Designing a minibinder against PTS sugar transporter subunit IIA

The site on PTS sugar transporter subunit IIA from Acidobacteriota poses a mixed chemical problem: leucine, valine and alanine side chains lie among arginines, histidines, serines and acidic residues. A binder has to cover nonpolar surface while accommodating polar groups that would otherwise bond to water.

Target sequence, possibly a single domain of the protein: MDLASLAKPQLIFSDVEAKSRDGALRTLTERICRVLGLSDPDAVLSALQEREELGSTAVGGGMAIPHGRIRGLRDIVLAVAVSKRGVDYGADDGVPVRFFFVLLSPRESAGRHLKALAAISEWVSSGGRERLRRVSKAQEIYELLCANGRV

Starting design, a helical minibinder of 93 residues: MSIEEMKEIVEDFFETLFGKNNKELYKRILELLEELVKNPKSDEEIKKDFIKLLKSHLNIDDEIDIKTAYILFRDLLLEAREEEEEERRRRRR

Folding the sequences together gives this model.
């Protein structure tokens, strides 16, 4: 599974701002649910919050991978968001989070969920985070994800 | 999710990050998952045990790589616990 197959231009948000982790999760939830026409944003927000309570999804270096499994969702959803100011997300390294990879998965798709999470993590670890810092527009971000860092 | 699917995910993910020549580590990760399903520990203890396991098999210092590995491990544990709970419900039916 690669990020190119998951990426959708309408789910890339280059202008997300929030003062806190909770604020960021609410804003991301609202944006994603609006694009997809999802009728229960509270369920999406709760799933994201519950996962954060098991241990922060901030990976350091200004990045976080909020994720959750959503009852009633039919397909895996990847959203990518940028905060130009950075969010006080409570990361272990104290760095505000500027880049969000939000992964929502159907409850019945545990294997695909975990494979998608692994693909995001690999992309972040293999140079994707450095390339992401050099772009600012949603179209540029989409093109980076579609390039998938093939070596 | 079956134990074979979990094994595949562990091997694919950790091989991508840490290479193919760490089969003993991947076996130990699966054993740790099974232990934690049977004997719950605090979140702090789980993190400590997992990082110690990684560092005992890998020369790893990159904090982002460690954190991404731990995030996946916690989601594997969540799935393993949900599978065990579902099996218990089926037996009580």
């Amino acid at each position: 599974m690669d990020l190119a197959s998951l990426a959708k231009p309408q789910l890339i948000f280059s202008d997300v701002e929030a003062k806190s982790r909770d604020g960021a999760l609410r804003t991301l939830t609202e944006r994603i649910c609006r694009v997809l026409g999802l009728s229960d944003p509270d369920a999406v927000l709760s799933a994201l919050q519950e996962r954060e309570e098991l241990g922060s999804t901030a990976v350091g270096g200004g990045m976080a991978i909020p994720h959750g499994r959503i009852r009633g969702l039919r397909d895996i959803v990847l959203a990518v968001a940028v905060s130009k100011r950075g969010v006080d997300y409570g990361a272990d390294d104290g760095v505000p989070v500027r880049f969000f990879f939000v992964l929502l998965s159907p409850r019945e798709s545990a294997g695909r969920h975990l494979k998608a999470l692994a693909a995001i993590s690999e992309w972040v670890s293999s140079g994707g985070r450095e390339r992401l810092r050099r772009v600012s527009k949603a179209q540029e971000i989409y093109e980076l994800l579609c390039a998938n860092g093939r070596v | 999710m079956s134990i074979e699917e979990m094994k595949e995910i562990v091997e694919d993910f950790f091989e991508t990050l840490f290479g193919k020549n760490n089969k003993e580590l991947y076996k130990r990760i699966l054993e740790l998952l099974e232990e934690l399903v049977k004997n719950p520990k605090s979140d702090e203890e789980i993190k400590k045990d997992f990082i110690k396991l990684l560092k005992s098999h890998l020369n790893i210092d990159d904090e982002i790589d460690i954190k991404t590995a731990y995030i996946l491990f916690r989601d594997l544990l969540l799935e393993a616990r949900e599978e065990e709970e579902e099996e218990r419900r089926r037996r009580r039916r």

All structures and binding outcomes here are predictions, with no experimental measurement behind them. Each trial edits the parent, the best binder design up to that point.

1. Leu17→Met changes a helix 1 residue that grazes the target's Glu122 and Ser125. The variant shows no predicted gain or loss, and the parent stays. Methionine only brushes target Ser125, and although binder Phe13 gains contact with target Glu122, the edit probably buries little extra surface.

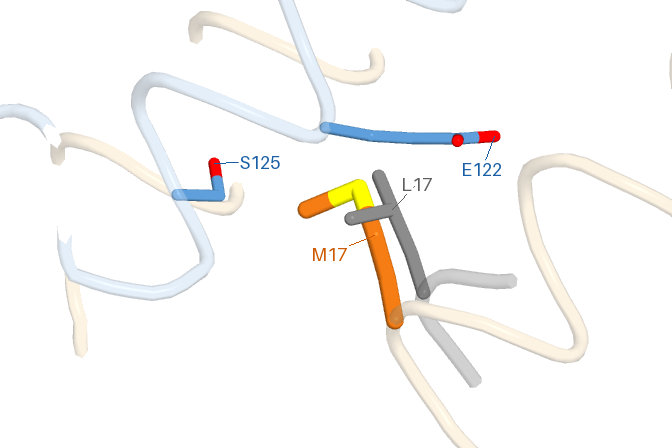
Leu17→Met, with the old side chain in gray, the new one in orange, and target Glu122 and Ser125 in blue. The close-ups each come from a single predicted structure, whose polar contacts are dashed; the description keeps to bonds found in a majority of the models.

2. Glu8→Trp replaces a helix 1 residue that has no stable target contact. Scoring suggests unchanged binding, so the edit is set aside. Binder Asp75 gains a hydrogen bond to target His113, but the tryptophan itself finds no partner, which may explain why its bulk adds nothing.

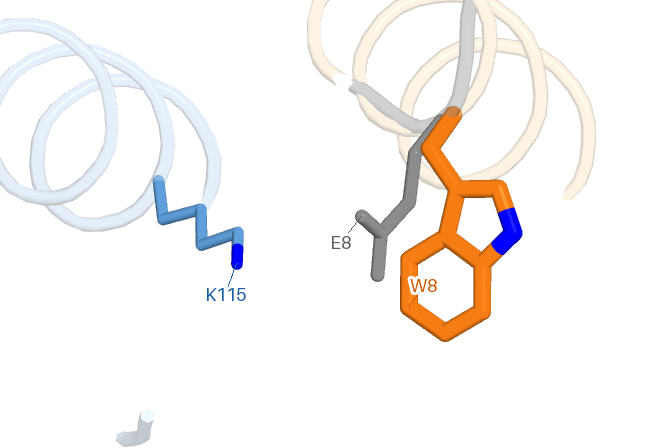
Glu8→Trp, shown with target Lys115.

3. Leu17→Ala in helix 1 accompanies Leu72→Tyr and Asp75→Glu in helix 4. Leu17 skims target Glu122 and Ser125, and Leu72 rests on target Leu117. Asp75 also touches that leucine, forms a salt bridge with target Arg51 and hydrogen-bonds to target His67. Here the edits keep predicted binding steady, and none is retained. Tyr72 covers target Leu114, Leu117 and Ala118 and bonds to the Leu114 backbone. Glu75 keeps the polar links and adds target His113, while Ala17 loses contact. Gains and losses may cancel.

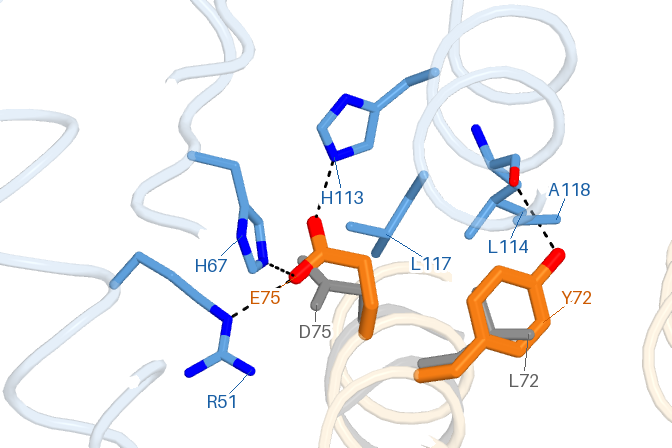
Asp75→Glu and Leu72→Tyr with target Arg51, His67, His113, Leu114, Leu117 and Ala118.

4. Asp75→Trp, Leu78→Asn and Glu79→Gln all alter helix 4. Asp75 bonds to target Arg51 and His67, Leu78 lies against target Leu54, and Glu79 pairs with target Arg69. The modelled effect on the target is a probable large impairment, and the edits are rejected. No reliable binding geometry emerges, so contacts cannot explain the result. Tryptophan may be too bulky for the polar site around Asp75, but its effect is not isolated.

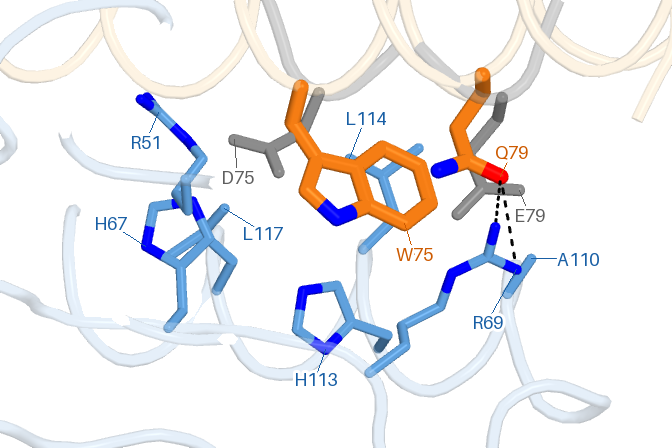
Asp75→Trp and Glu79→Gln with target residues including Arg51, His67 and Arg69.

5. Lys47→Met in helix 3 joins Ile71→Tyr and Glu79→Phe in helix 4. Lys47 and Glu79 form salt bridges with target Asp92 and Arg69, respectively, while Ile71 touches target Thr57 and bonds through its backbone to target Arg51. The variant is dropped, as it is predicted to bind far worse. Those salt bridges vanish, although Phe79 lies against target Arg69, His113 and Leu114. Tyr71 meets target Val59 and bonds to the backbone of Ser56 and Ala58, which binder Lys67 no longer contacts. The large ring plausibly disturbs the fit along this target loop, though the other edits may contribute.

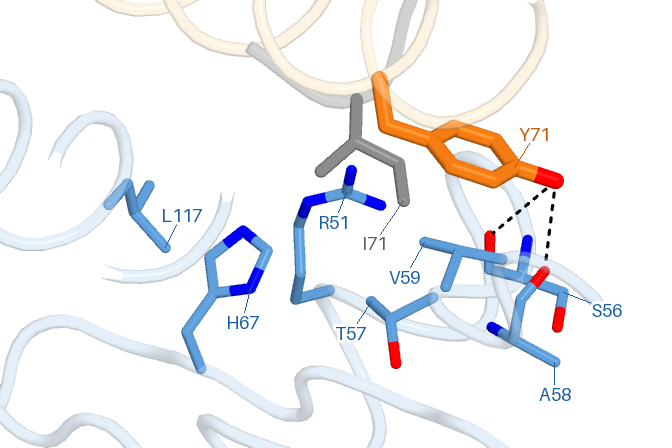
Ile71→Tyr with target residues including Arg51, Ser56, Thr57, Ala58 and Val59.

6. Thr68→Leu replaces a small polar residue of helix 4 that sits against target Val59 and Ser121. Scoring suggests better binding, and the variant becomes the parent. Leucine keeps those contacts and extends to target Val124. The longer, nonpolar side chain probably fills the space between the valines more completely, outweighing the loss of the salt bridge from binder Lys67 to target Asp92.

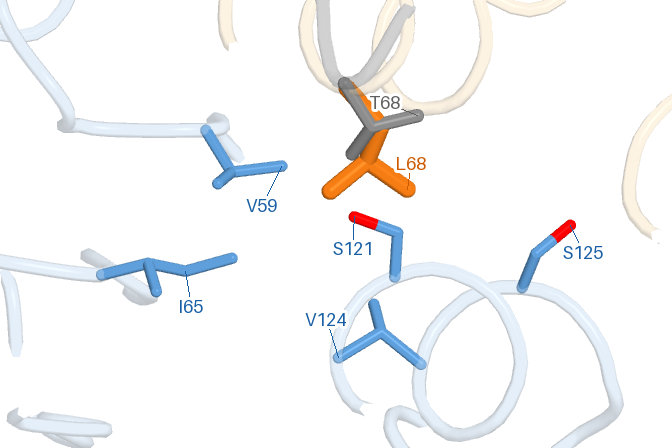
Thr68→Leu with target Val59, Ile65, Ser121, Val124 and Ser125.

7. Asp43→Val in helix 3 comes with Ile71→Val and Leu72→Phe in helix 4. In this parent, Asp43 grazes target Glu53 and Leu54, Ile71 contacts target Arg51 and Thr57, and Leu72 only just reaches target Leu114 and Leu117. Here the edits raise predicted binding, and all are carried forward. Val43 settles on target Leu54, Val71 preserves the isoleucine's contacts, and Phe72 covers target Leu114, Leu117 and Ala118. Binder Lys67 also regains its salt bridge. Fuller nonpolar packing and removal of an acid near target Glu53 could both help, but no single edit can be credited.

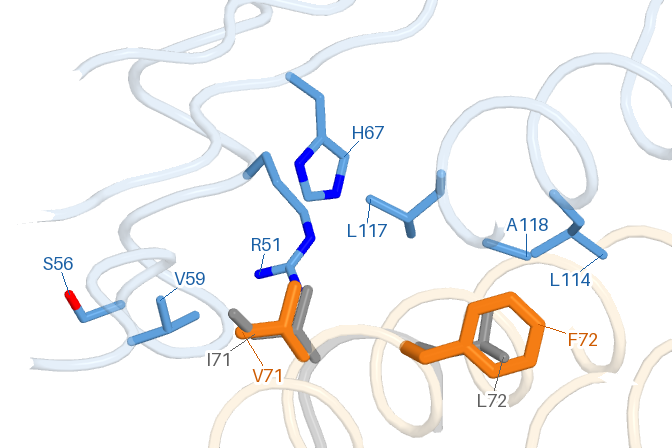
Ile71→Val and Leu72→Phe with target residues including Arg51, Leu114, Leu117 and Ala118.

8. Met6→Leu in helix 1 is combined with Tyr70→Phe and Glu84→Asp in helix 4. Tyr70 lightly touches target Leu54 and Gly55, and the others make no lasting contact. On the target, the computed result is a probable wash, so the parent stands. Leu6 brushes target Leu114, while Phe70 and Asp84 have no regular partner. These conservative changes seem too peripheral to matter.

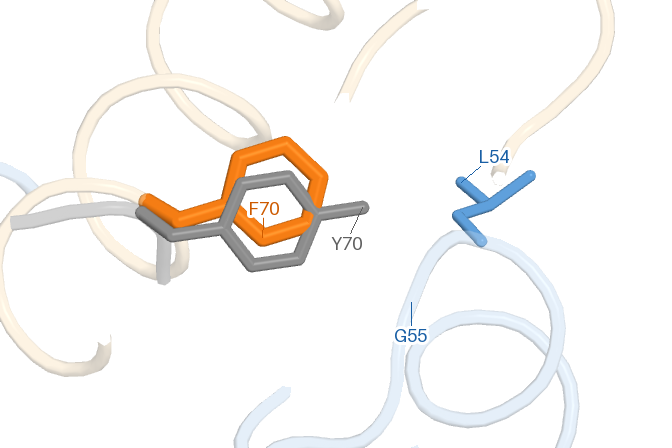
Tyr70→Phe with target Leu54 and Gly55.

9. Lys67→Glu reverses the charge of a helix 4 residue that leans on target Val59 and pairs with target Asp92. The variant is predicted to bind about as well as the parent and is not kept. Glu67 still touches the valine but places its negative charge near the aspartate. The contacts do not explain this tolerance, although water may screen the charges.

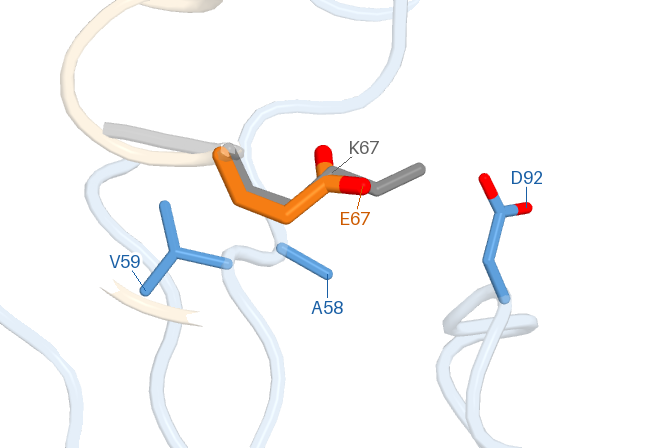
Lys67→Glu with target Ala58, Val59 and Asp92.

10. Leu78→Glu puts an acid where helix 4 meets target Leu54. Scoring suggests no change in binding, and leucine stays. Glutamate maintains the contact, perhaps through its methylene groups, so this position seems not to require a fully nonpolar side chain.

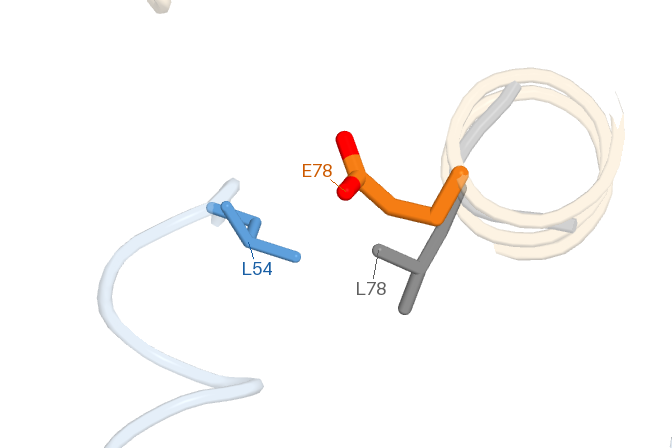
Leu78→Glu with target Leu54.

11. Ile9→Tyr and Leu17→Ile in helix 1 accompany Lys23→Glu in helix 2. Ile9 rests on target Leu114, Leu17 grazes target Ser125, and Lys23 has no stable contact. Here the edits raise expected binding, and the variant becomes the parent. Tyr9 spreads over target Gly111, Leu114 and Lys115, Ile17 meets target Ser121, and Glu23 remains unengaged. Broader coverage of this target helix is a likely reason, even though binder Phe72 loses target Ala118. The individual contributions are unresolved.

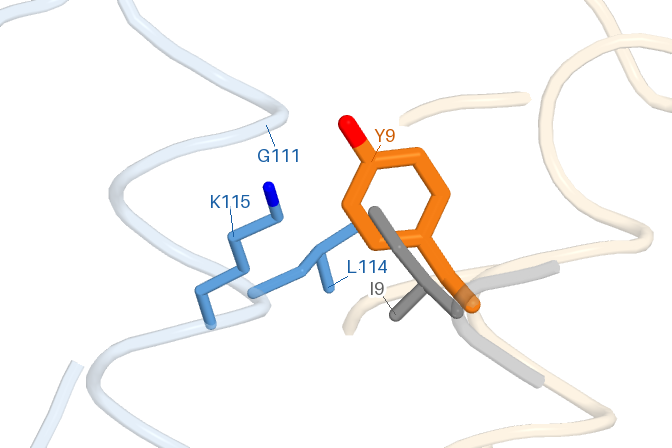
Ile9→Tyr with target Gly111, Leu114 and Lys115.

12. Tyr9→Leu in helix 1 joins Leu68→Lys and Arg74→Gln in helix 4. Tyr9 covers target Gly111, Leu114 and Lys115, and Leu68 sits among target Val59, Ser121, Val124 and Ser125. Arg74 lies against target Leu54 and bonds to its backbone. The prediction is a probable severe impairment on the target, and the edits are discarded. Lys68 hydrogen-bonds to the target serines but loses Val124, Leu9 gives up target Gly111, and Gln74 keeps only the backbone bond. Burying a charge at position 68 is a plausible cost, possibly compounded by the reduced packing elsewhere.

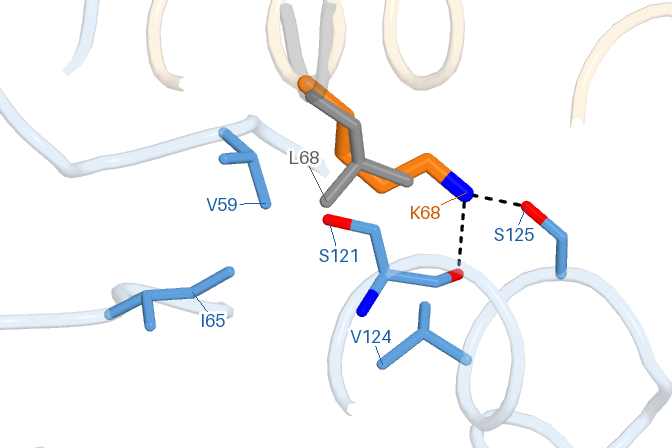
Leu68→Lys with target Val59, Ile65, Ser121, Val124 and Ser125.

13. Glu79→Thr shortens a helix 4 residue that pairs with target Arg69 and touches target Ala110. The variant brings neither gain nor loss in modelled binding, and the parent is retained. Threonine scarcely reaches either partner, but binder Glu82 takes up a salt bridge with target Arg69, which may compensate.

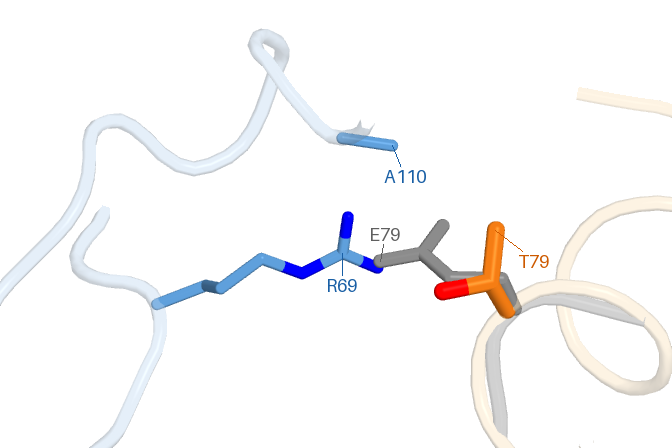
Glu79→Thr with target Arg69 and Ala110.

14. Phe13→Tyr adds a hydroxyl to the helix 1 ring lying on target Ala118 and Ser121. Scoring suggests unchanged binding, so phenylalanine stays. Tyrosine preserves the packing and hydrogen-bonds to target Ser121, while binder Asp65 gains a salt bridge with target Arg129. These links may only repay the cost of taking polar groups out of water.

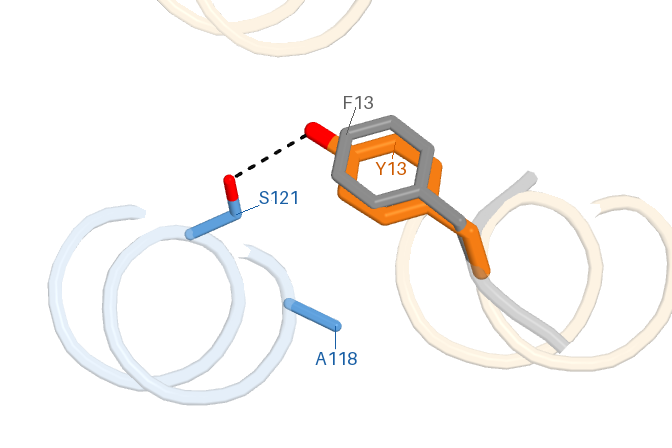
Phe13→Tyr with target Ala118 and Ser121.

15. Phe13→His, Lys47→Arg and Val71→His alter helices 1, 3 and 4. Phe13 covers target Ala118 and Ser121, Lys47 pairs with target Asp92, and Val71 contacts target Arg51, Thr57 and Leu117. Here the edits sharply lower predicted binding and are rejected. The complex cannot be modelled with confidence, leaving the new contacts unknown. A poorly fitting ring at position 71 would agree with trial 5, but the more polar ring at position 13 could also be responsible.

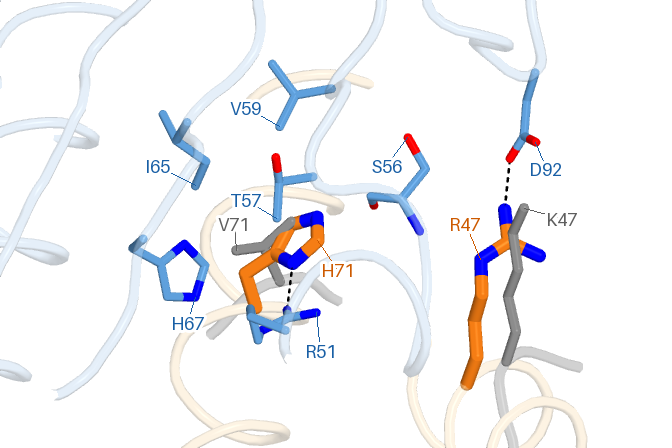
Val71→His and Lys47→Arg with target residues including Arg51, Thr57, Val59 and Asp92.

16. Lys47→His in helix 3 comes with Arg74→Leu and Asp75→Thr in helix 4. Lys47 pairs with target Asp92, Arg74 bonds to the backbone of target Leu54, and Asp75 links target Arg51, His67 and His113. The computed effect on the target is a probable wash, and the parent stays. His47 loses contact, Leu74 rests on target Leu54 and Gly55, and Thr75 hydrogen-bonds to target Arg51 and His67. A small neutral polar residue can apparently stand in for the acid, perhaps helped by a new salt bridge from binder Glu82 to target Arg69.

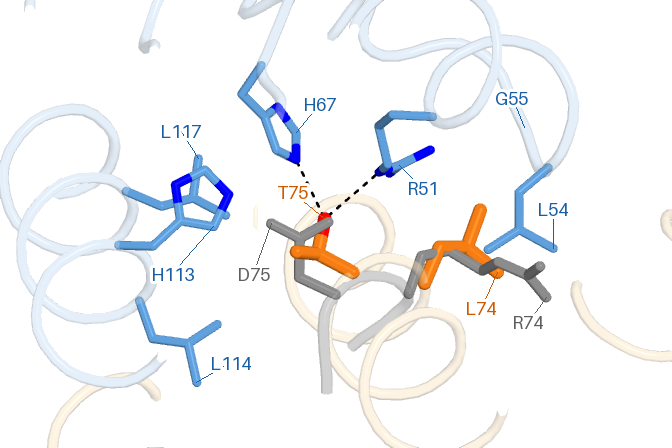
Asp75→Thr and Arg74→Leu with target residues including Arg51, Leu54, Gly55 and His67.

17. Glu63→Lys, Leu68→Met and Glu79→Gln all lie in helix 4. Glu63 skims target Val59, Leu68 contacts target Val59, Ser121, Val124 and Ser125, and Glu79 engages target Arg69 and Ala110. The variant shows no predicted gain or loss and is not adopted. Lys63 remains marginal, and Met68 reproduces the leucine's contacts. Gln79 bonds to the backbone of target Ala110, while binder Glu82 again picks up target Arg69. Preserved nonpolar packing and a substitute salt bridge probably account for the tie.

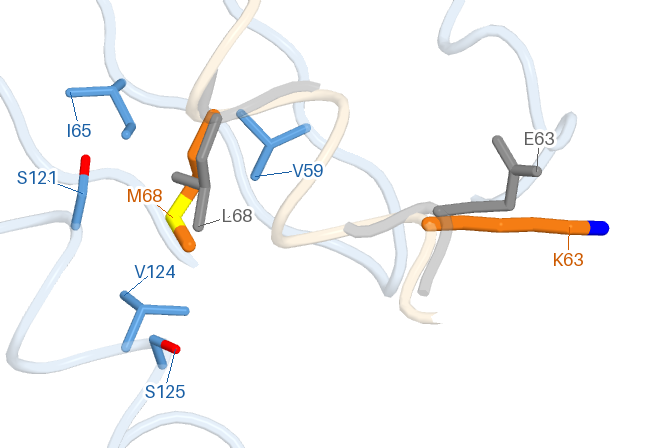
Leu68→Met and Glu63→Lys with target Val59, Ile65, Ser121, Val124 and Ser125.

The best design is the product of trial 11, carrying Ile9→Tyr, Leu17→Ile, Lys23→Glu, Asp43→Val, Thr68→Leu, Ile71→Val and Leu72→Phe. It is predicted to bind far better than the starting design, and its interface is modelled with confidence.

Final sequence: MSIEEMKEYVEDFFETIFGKNNEELYKRILELLEELVKNPKSVEEIKKDFIKLLKSHLNIDDEIDIKLAYVFFRDLLLEAREEEEEERRRRRR

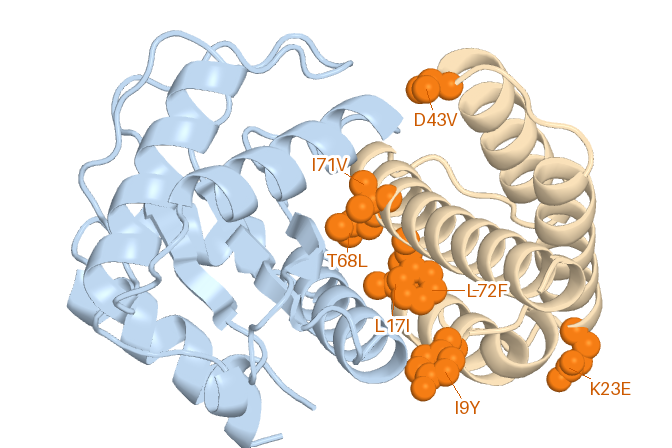
The final complex, with the target in pale blue, the binder in pale orange, and side chains that differ from the start as orange spheres.

The predictions favor an interface carried by binder helix 4 and flanked by helix 1. The clearest preference is for a medium-sized nonpolar residue at binder position 68, reaching target Val59 and Val124. Leucine is the only edit to improve predicted binding on its own, and methionine appears to substitute. Combined edits also support Phe72 over target Leu114 and Leu117, a compact Val71 against target Thr57, and Val43 on target Leu54. Along helix 1, the favored arrangement is Tyr9, phenylalanine or tyrosine at 13, and Ile17, together covering the target helix from Gly111 to Ser121.

For the polar part of the site, the predictions favor a hydrogen-bonding residue at binder position 75 facing target Arg51 and His67, with aspartate, glutamate and threonine all accommodated. An acid at binder position 79 or 82 can serve target Arg69. The features to avoid, each inferred from combined edits, are a positive charge at 68, a ring at 71 and tryptophan at 75. Extra hydrogen bonds and peripheral changes alone bring no evident predicted benefit, whereas every predicted improvement comes with added nonpolar contact.